The target is a PHP domain-containing protein from the DPANN group.

Target sequence: MIDFVLNKNLIKYSKDFGFSNIYCIDDLRVVEGKNEKINRKAVEDKNNNLLYGLEKFGIKDKIHYRDSGLNQVLCKLAKKNNVKIGFSFSDVLNSNEEKSVILGRMVQNVKLCNKYKVDMIIGSFAKSKYEMKSGKDLVAFGKLIGMKKIWNEKIDSFFKDEGLMLKRIK

Starting binder sequence: QLSAEDREFIRAVVAEYKAQKKDDGEEDEEDFKKFARRINRIFFPDKDEDELMDVFEELAKDYSDYDFDQ

In silico complex, binder last:
Amino acid sequence: MIDFVLNKNLIKYSKDFGFSNIYCIDDLRVVEGKNEKINRKAVEDKNNNLLYGLEKFGIKDKIHYRDSGLNQVLCKLAKKNNVKIGFSFSDVLNSNEEKSVILGRMVQNVKLCNKYKVDMIIGSFAKSKYEMKSGKDLVAFGKLIGMKKIWNEKIDSFFKDEGLMLKRIK
Amino acid sequence: QLSAEDREFIRAVVAEYKAQKKDDGEEDEEDFKKFARRINRIFFPDKDEDELMDVFEELAKDYSDYDFDQ
């Protein structure tokens, strides 16, 4: 299993938390979700690997509508362009007064991703060691919010090898 | 001490767990306790586990279908 962090100094803890590899998002083509315009541009760009953290920027949930940062149009674009949707454990951990709201938005977004067969990542997206969780704990959380398939659960590397030629510059 | 928001979060977590177990057609009290301990370790590592387990069990007894859309 692999994890994703916001602080490259956390990569050294991969073994302690049971990860094959940890990636800092600065080394990947990754977009943090914010608003509909940014989120749409992120999934329209096939060069982006991941759009994450969609659930903390909704204005206000309504009686019959949850502003979760994702919808059918965005899911279809993400699937088409092979942009993964990432769920940030740290967004729940750091939400003092909105944990239940963020959880509900995550559940809705997971249902959308399952329906449109969008690849999903669960990760800590940690800035400090205190925000890091074991791979087993992250998988358990991903399953709680309804993930049928966790793209990063059973892989050792985000990138595939390119055959016999070594990526020694990487 | 648990805030009102922490209790609301635990209620939502319990509701989602029970909804998924209803779909799987299987629920076991020991599986619920294992799940609750994991959630406590994940989200409340600085709080008393025994106190948290009491809250999980309280809210599981009072469970009704929680609506995330409300």
């Amino acid at each position: 299993m692999i994890d994703f962090v916001l602080n490259k100094n956390l990569i050294k803890y991969s073994k302690d938390f049971g990860f094959s590899n940890i990636y800092c998002i600065d080394d990947l083509r990754v977009v943090e979700g914010k608003n509909e315009k940014i989120n749409r541009k992120a999934v329209e760009d096939k060069n982006n690997n991941l759009l994450y953290g969609l659930e903390k920027f909704g204005i206000k949930d309504k009686i019959h509508y949850r502003d979760s940062g994702l919808n059918q149009v965005l899911c279809k674009l993400a699937k088409k362009n092979n942009v993964k949707i990432g769920f940030s454990f740290s967004d729940v951990l750091n939400s003092n007064e909105e944990k239940s709201v963020i959880l509900g938005r995550m559940v809705q977004n997971v249902k959308l991703c399952n329906k449109y067969k969008v690849d999903m990542i669960i990760g800590s997206f940690a800035k400090s060691k205190y925000e890091m969780k074991s791979g087993k704990d992250l998988v358990a959380f991903g399953k709680l919010i309804g993930m049928k398939k966790i793209w990063n659960e059973k892989i050792d590397s985000f990138f595939k090898d390119e055959g016999l030629m070594l990526k020694r510059i990487k | 001490q648990l805030s009102a928001e922490d209790r609301e979060f635990i209620r939502a977590v319990v509701a989602e767990y029970k909804a998924q177990k209803k779909d799987d057609g299987e629920e076991d009290e020991e599986d619920f306790k294992k799940f609750a301990r994991r959630i406590n370790r994940i989200f409340f590592p600085d709080k008393d586990e025994d106190e948290l387990m009491d809250v999980f069990e309280e809210l599981a007894k009072d469970y009704s279908d929680y609506d995330f859309d409300q």

All structures and binding effects described here are model predictions, and none should be taken as an experimental finding.

Problem: Glu16, in the binder's first helix, packs against the target's Val107 and Leu144. How should Glu16→Asp rank against the starting design in predicted binding?

Solution: Below it, and the model can no longer place the binder with confidence. Aspartate keeps the charge but is one methylene shorter, which probably leaves too little hydrocarbon to cover these nonpolar residues. Glu16 stays.

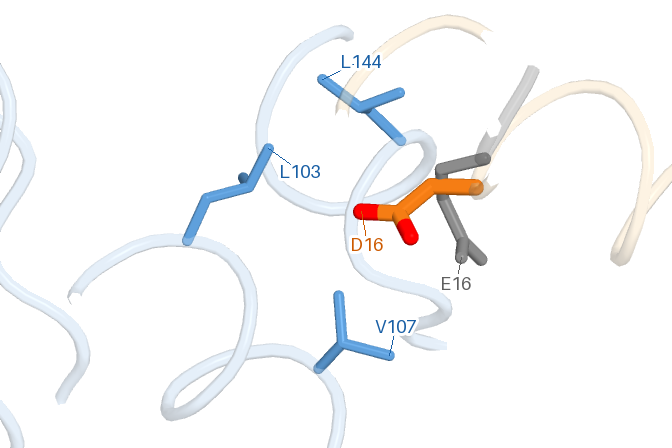
Glu16→Asp beside the target's Leu103, Val107 and Leu144, with the old side chain gray, the new one orange and target residues blue. Dashes in these pictures mark polar contacts in a single prediction; the description keeps to bonds found in a majority of the models.

Problem: Ile39, in the binder's second helix, only grazes the target's Leu144. Is Ile39→Pro expected to keep, gain or lose binding?

Solution: It is expected to lose a great deal, and no reliable bound arrangement emerges. Proline lacks the backbone NH that a helix needs for hydrogen bonding, so it likely distorts the helix that presents Phe35, Arg38, Ile42 and Phe43 to the target. Ile39 stays.

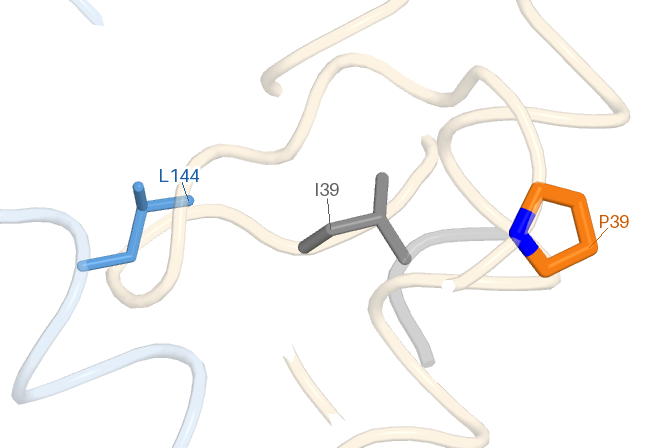
Ile39→Pro near the target's Leu144, with the variant laid onto the earlier design's pose.

Problem: Return to the binder's Glu16, lying against the target's Val107 and Leu144. What is the predicted net effect of Glu16→Arg?

Solution: A net gain in binding. Arginine keeps that packing and adds a hydrogen bond to the backbone of Leu144. Its long stem can cover nonpolar surface while its tip donates to a carbonyl, which probably explains why it succeeds where the short aspartate does not. This becomes the working design.

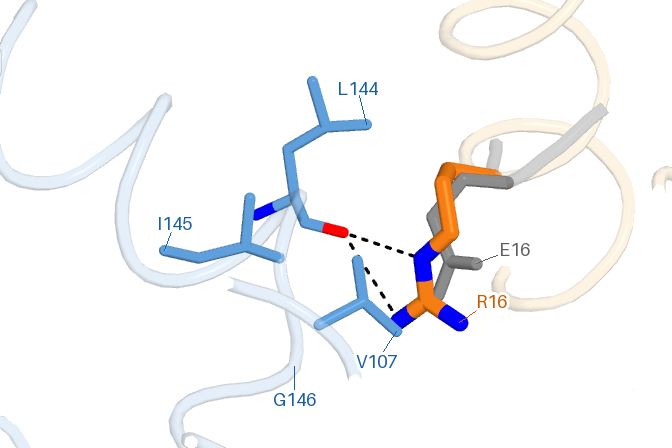
Glu16→Arg with the target's Val107, Leu144, Ile145 and Gly146.

Problem: Val13, in the binder's first helix, rests on the target's Leu144. For predicted binding, is Val13→Leu an upgrade or a downgrade?

Solution: An upgrade. Leu13 packs against the target's Leu103 instead, and the binder's Glu5 picks up hydrogen bonds to the target's Ser100 and the backbone of Lys99. Leucine reaches farther than valine and suits a helix better, so it may seat this helix more snugly. The working design takes Leu13.

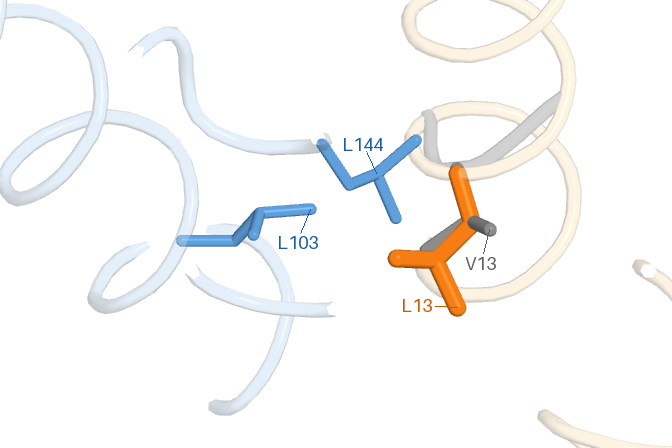
Val13→Leu with the target's Leu103 and Leu144.

Problem: Arg38, in the binder's second helix, forms a salt bridge with the target's Asp137 and packs on Ala140. Is Arg38→Trp a favourable change for predicted binding?

Solution: Yes, favourable. Tryptophan still hydrogen-bonds to Asp137, and its ring covers the target's Phe141 and Leu144 as well as Ala140. The added nonpolar burial seems to outweigh the loss of both the salt bridge and the binder's Glu5 hydrogen bonds. Trp38 is carried forward.

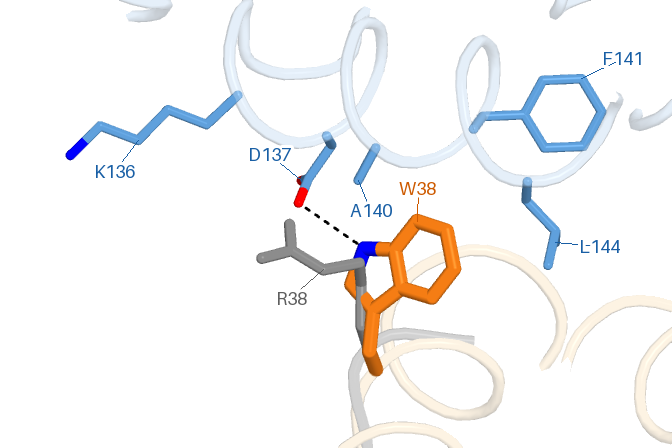
Arg38→Trp among the target's Lys136, Asp137, Ala140, Phe141 and Leu144.

Problem: Tyr17, in the binder's first helix, just brushes the target's Leu144. Does Tyr17→Trp outperform the working design in modelled binding?

Solution: No, they perform about alike. Tryptophan also only brushes Leu144, so the larger ring apparently finds no more target surface to cover. Tyr17 stays.

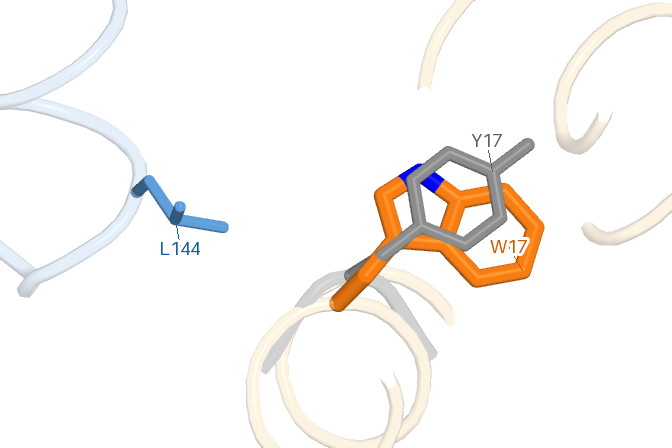
Tyr17→Trp near the target's Leu144.

Problem: Glu8, in the binder's first helix, makes marginal contact with the target's Ser100. Where should Glu8→Ala rank against the working design?

Solution: About level in predicted binding. Alanine has the same faint contact, which suggests that neither the charge nor the length of glutamate matters much here. The working design is unchanged.

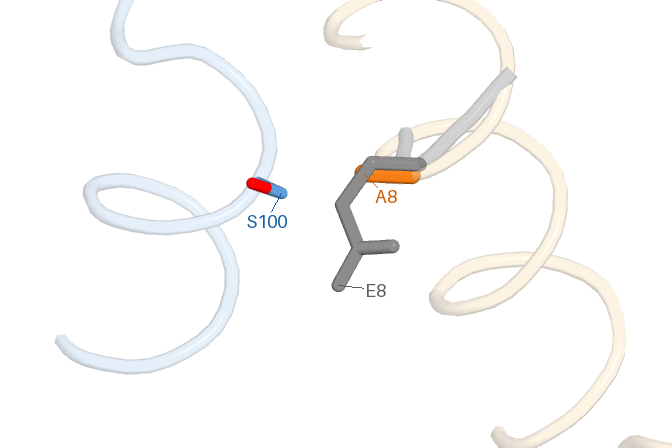
Glu8→Ala near the target's Ser100.

Problem: Gln20, in the binder's first helix, now lightly touches the target's Lys143, Leu144 and Gly146. Should we expect Gln20→Phe to keep, gain or lose binding?

Solution: It is predicted to lose binding. Phenylalanine retains only a glancing contact with Lys143. A rigid ring may fit poorly at this rim, where a target helix gives way to a loop and a flexible chain can adapt. Gln20 stays.

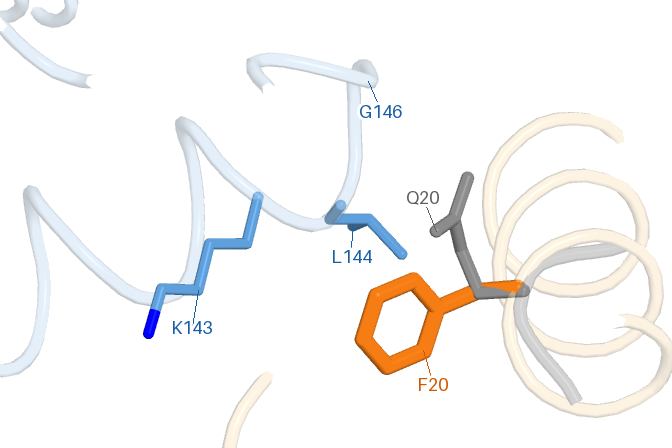
Gln20→Phe with the target's Lys143, Leu144 and Gly146.

Problem: Phe43, in the binder's second helix, nestles among the target's Phe89, Val92, Leu93 and Phe141. What does Phe43→Glu do to binding on balance?

Solution: It brings a large predicted loss, and the binder's placement becomes uncertain. The likely cost is twofold: the ring leaves a hydrophobic pocket, and a carboxylate is asked to give up its water among side chains that cannot pair with it. Phe43 stays.

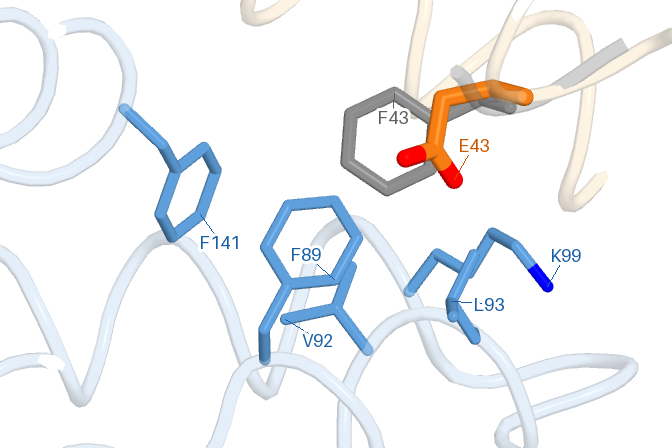
Phe43→Glu with the target's Phe89, Val92, Leu93, Lys99 and Phe141, the variant laid onto the earlier design's pose.

Problem: Val14, in the binder's first helix, has no consistent contact with the target. Is Val14→Ile an upgrade or a downgrade?

Solution: An upgrade in predicted binding. Isoleucine makes no lasting contact either, but the binder's Glu5 regains its hydrogen bonds to the target's Lys99 backbone and Ser100. Those bonds come and go between designs, so they are an uncertain explanation. Better packing within the binder is one possibility. Ile14 joins the working design.

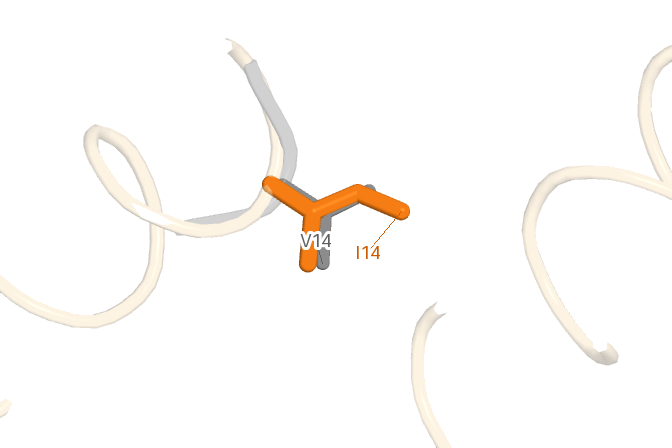
Val14→Ile, with no target residue close enough to be drawn.

Problem: The binder's Arg16 packs on the target's Val107 and Leu144 and hydrogen-bonds to the Leu144 backbone. Would Arg16→Phe be favourable for binding?

Solution: No, it is predicted to be strongly unfavourable. The ring packs on Leu103 as well as Val107 and Leu144, but the hydrogen bond is gone. Contact with the target's Asp137 also shifts from the binder's Ile42 to Trp38. Taken with aspartate and glutamate, this suggests that position 16 needs reach, flexibility and a donor at the tip, which extra nonpolar contact cannot replace. Arg16 stays.

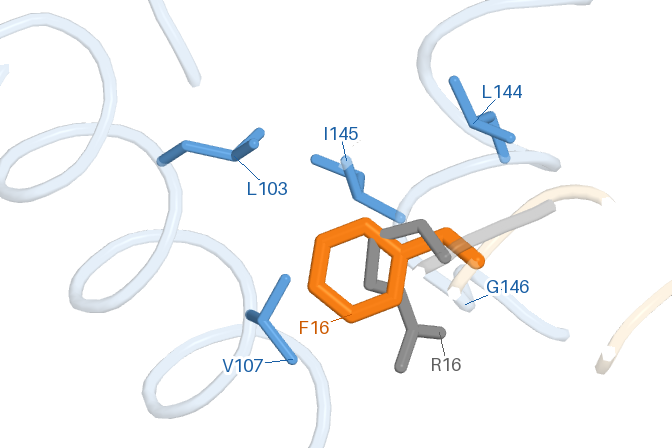
Arg16→Phe with the target's Leu103, Val107, Leu144, Ile145 and Gly146.

Problem: Phe9, in the binder's first helix, lies against the target's Val92, Lys99 and Leu103. Does Phe9→Ala bind better than the working design in the model?

Solution: No, it underperforms. Alanine touches Lys99 and Ser100 but no longer reaches Val92 or Leu103, and the binder's Glu5 loses its hydrogen bonds. Removing the ring probably leaves a nonpolar hollow unfilled and loosens this end of the helix. Phe9 stays.

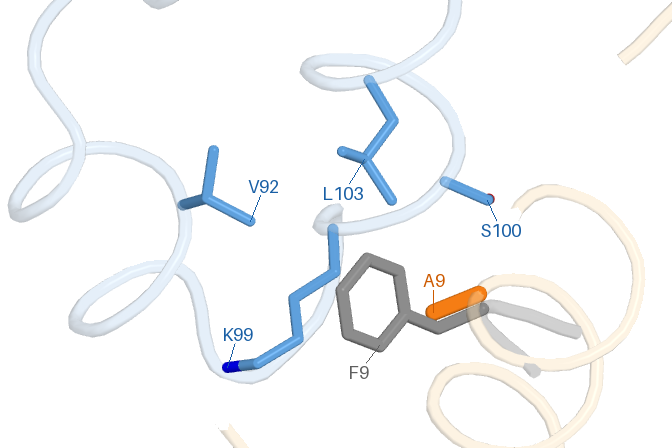
Phe9→Ala with the target's Val92, Lys99, Ser100 and Leu103.

Problem: Ala12, in the binder's first helix, skims the target's Leu103. How should Ala12→Val be ranked against the working design?

Solution: Roughly level in predicted binding. Valine now packs on Leu103. Elsewhere, the binder's Asp6 forms a salt bridge with the target's Lys99, while its Phe9 and Phe68 pick up the target's Ser100 and Val107, respectively. The contacts do not explain why these additions bring no benefit. Ala12 stays.

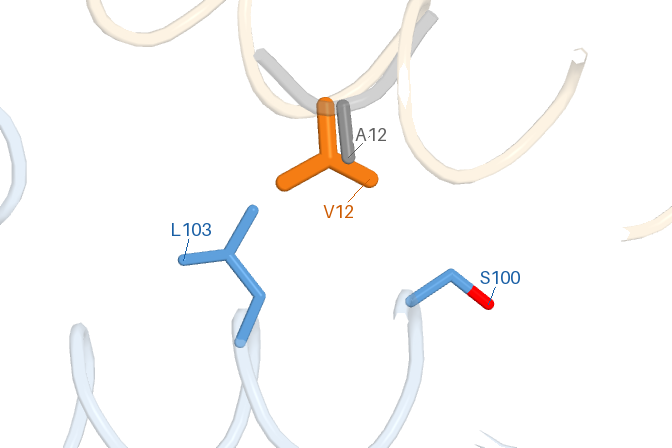
Ala12→Val beside the target's Ser100 and Leu103.

Problem: The binder's Gln20 sits at the fringe of the target's Lys143 and Leu144. Is Gln20→Met expected to keep, gain or lose binding?

Solution: It is expected to keep it, with little change. Methionine packs on Leu144, while the binder's Glu5 loses its bond to the target's Lys99 backbone. Methionine is flexible and close to glutamine in size, which may be why it is tolerated where phenylalanine is not. The working design keeps Gln20.

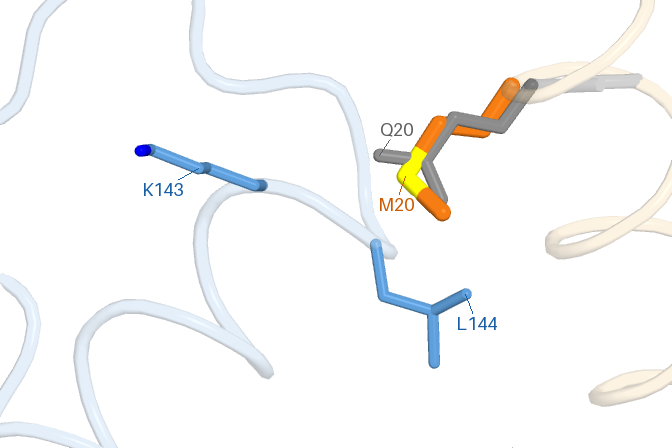
Gln20→Met with the target's Lys143 and Leu144.

Problem: Consider again the binder's Tyr17, in slight contact with the target's Leu144. What is the predicted net effect of Tyr17→Lys?

Solution: A net loss in binding. Lysine grazes Leu144 just as tyrosine does, and the binder's Ile42 gains packing on the target's Lys133, so the contacts do not account for the drop. Since tryptophan is tolerated, an aromatic ring here may help hold the binder's own fold together. Tyr17 stays.

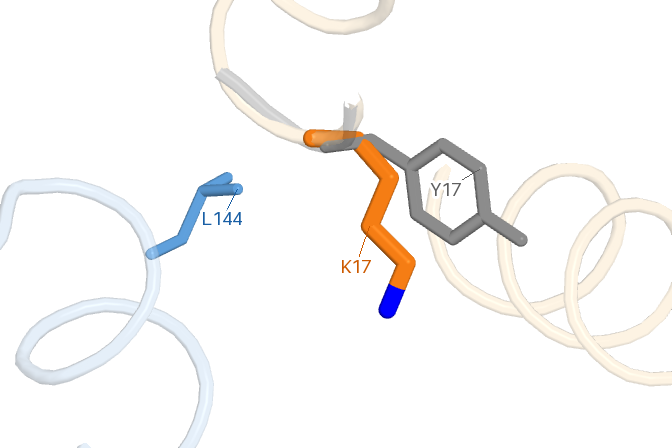
Tyr17→Lys near the target's Leu144.

Problem: Tyr66, in a binder loop, makes only a faint contact with the target's Ser100. Is Tyr66→Phe an upgrade or a downgrade for predicted binding?

Solution: Neither; it is a sideways move. Phenylalanine has no persistent target contact, so the hydroxyl and its brush with Ser100 seem dispensable. Tyr66 stays.

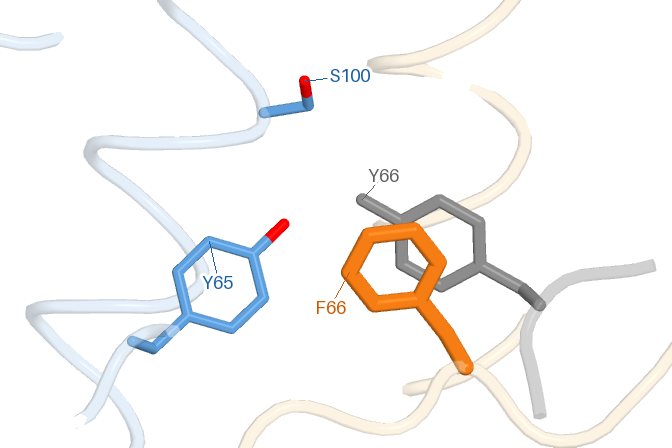
Tyr66→Phe with the target's Tyr65 and Ser100.

The best design overall is Val13→Leu + Val14→Ile + Glu16→Arg + Arg38→Trp. It is predicted to bind far better than the starting design, and its interface is modelled with confidence.

Final binder sequence: QLSAEDREFIRALIARYKAQKKDDGEEDEEDFKKFARWINRIFFPDKDEDELMDVFEELAKDYSDYDFDQ

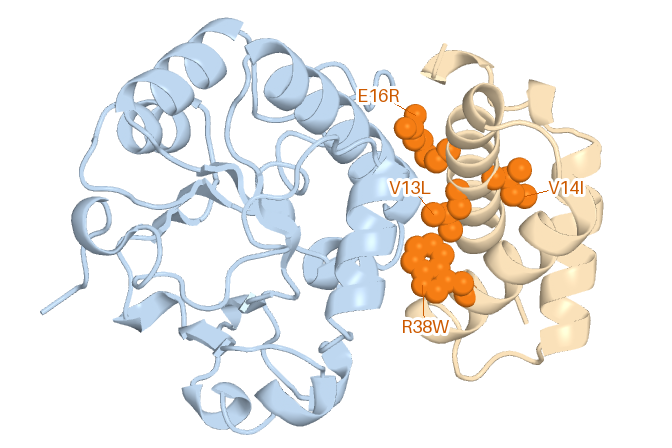
The whole final complex, with the target pale blue, the binder pale orange and the side chains that differ from the start as orange spheres.

What, then, does this target want? The predictions favour two intact binder helices covering a largely nonpolar surface. Aromatic rings suit binder position 43, against the target's Phe89, Val92, Leu93 and Phe141, and position 9, against Val92, Lys99 and Leu103. Leucine at 13 adds packing on the target's Leu103. The binder's Phe35 and Ile42 extend the cover over the target's Leu144 and Phe89, though neither is varied here.

Where that surface meets polar groups, the predictions favour side chains that both pack and donate a hydrogen bond: arginine at 16 for the target's Leu144 backbone, and tryptophan at 38 for its Asp137. The binder's Arg41 pairs with Asp137 too, and its Glu5 bonds, less consistently, around the target's Ser100. Behind the contact surface, isoleucine at 14 and an aromatic at 17 are preferred, while the mutations tried at 8, 12 and 66 make little difference.

The predictions argue against proline at 39, a buried charge at 43, a small residue at 9, aspartate or phenylalanine at 16, lysine at 17 and phenylalanine at 20. They also warn against judging by added contacts alone, since a side chain can touch more of the target without improving modelled binding.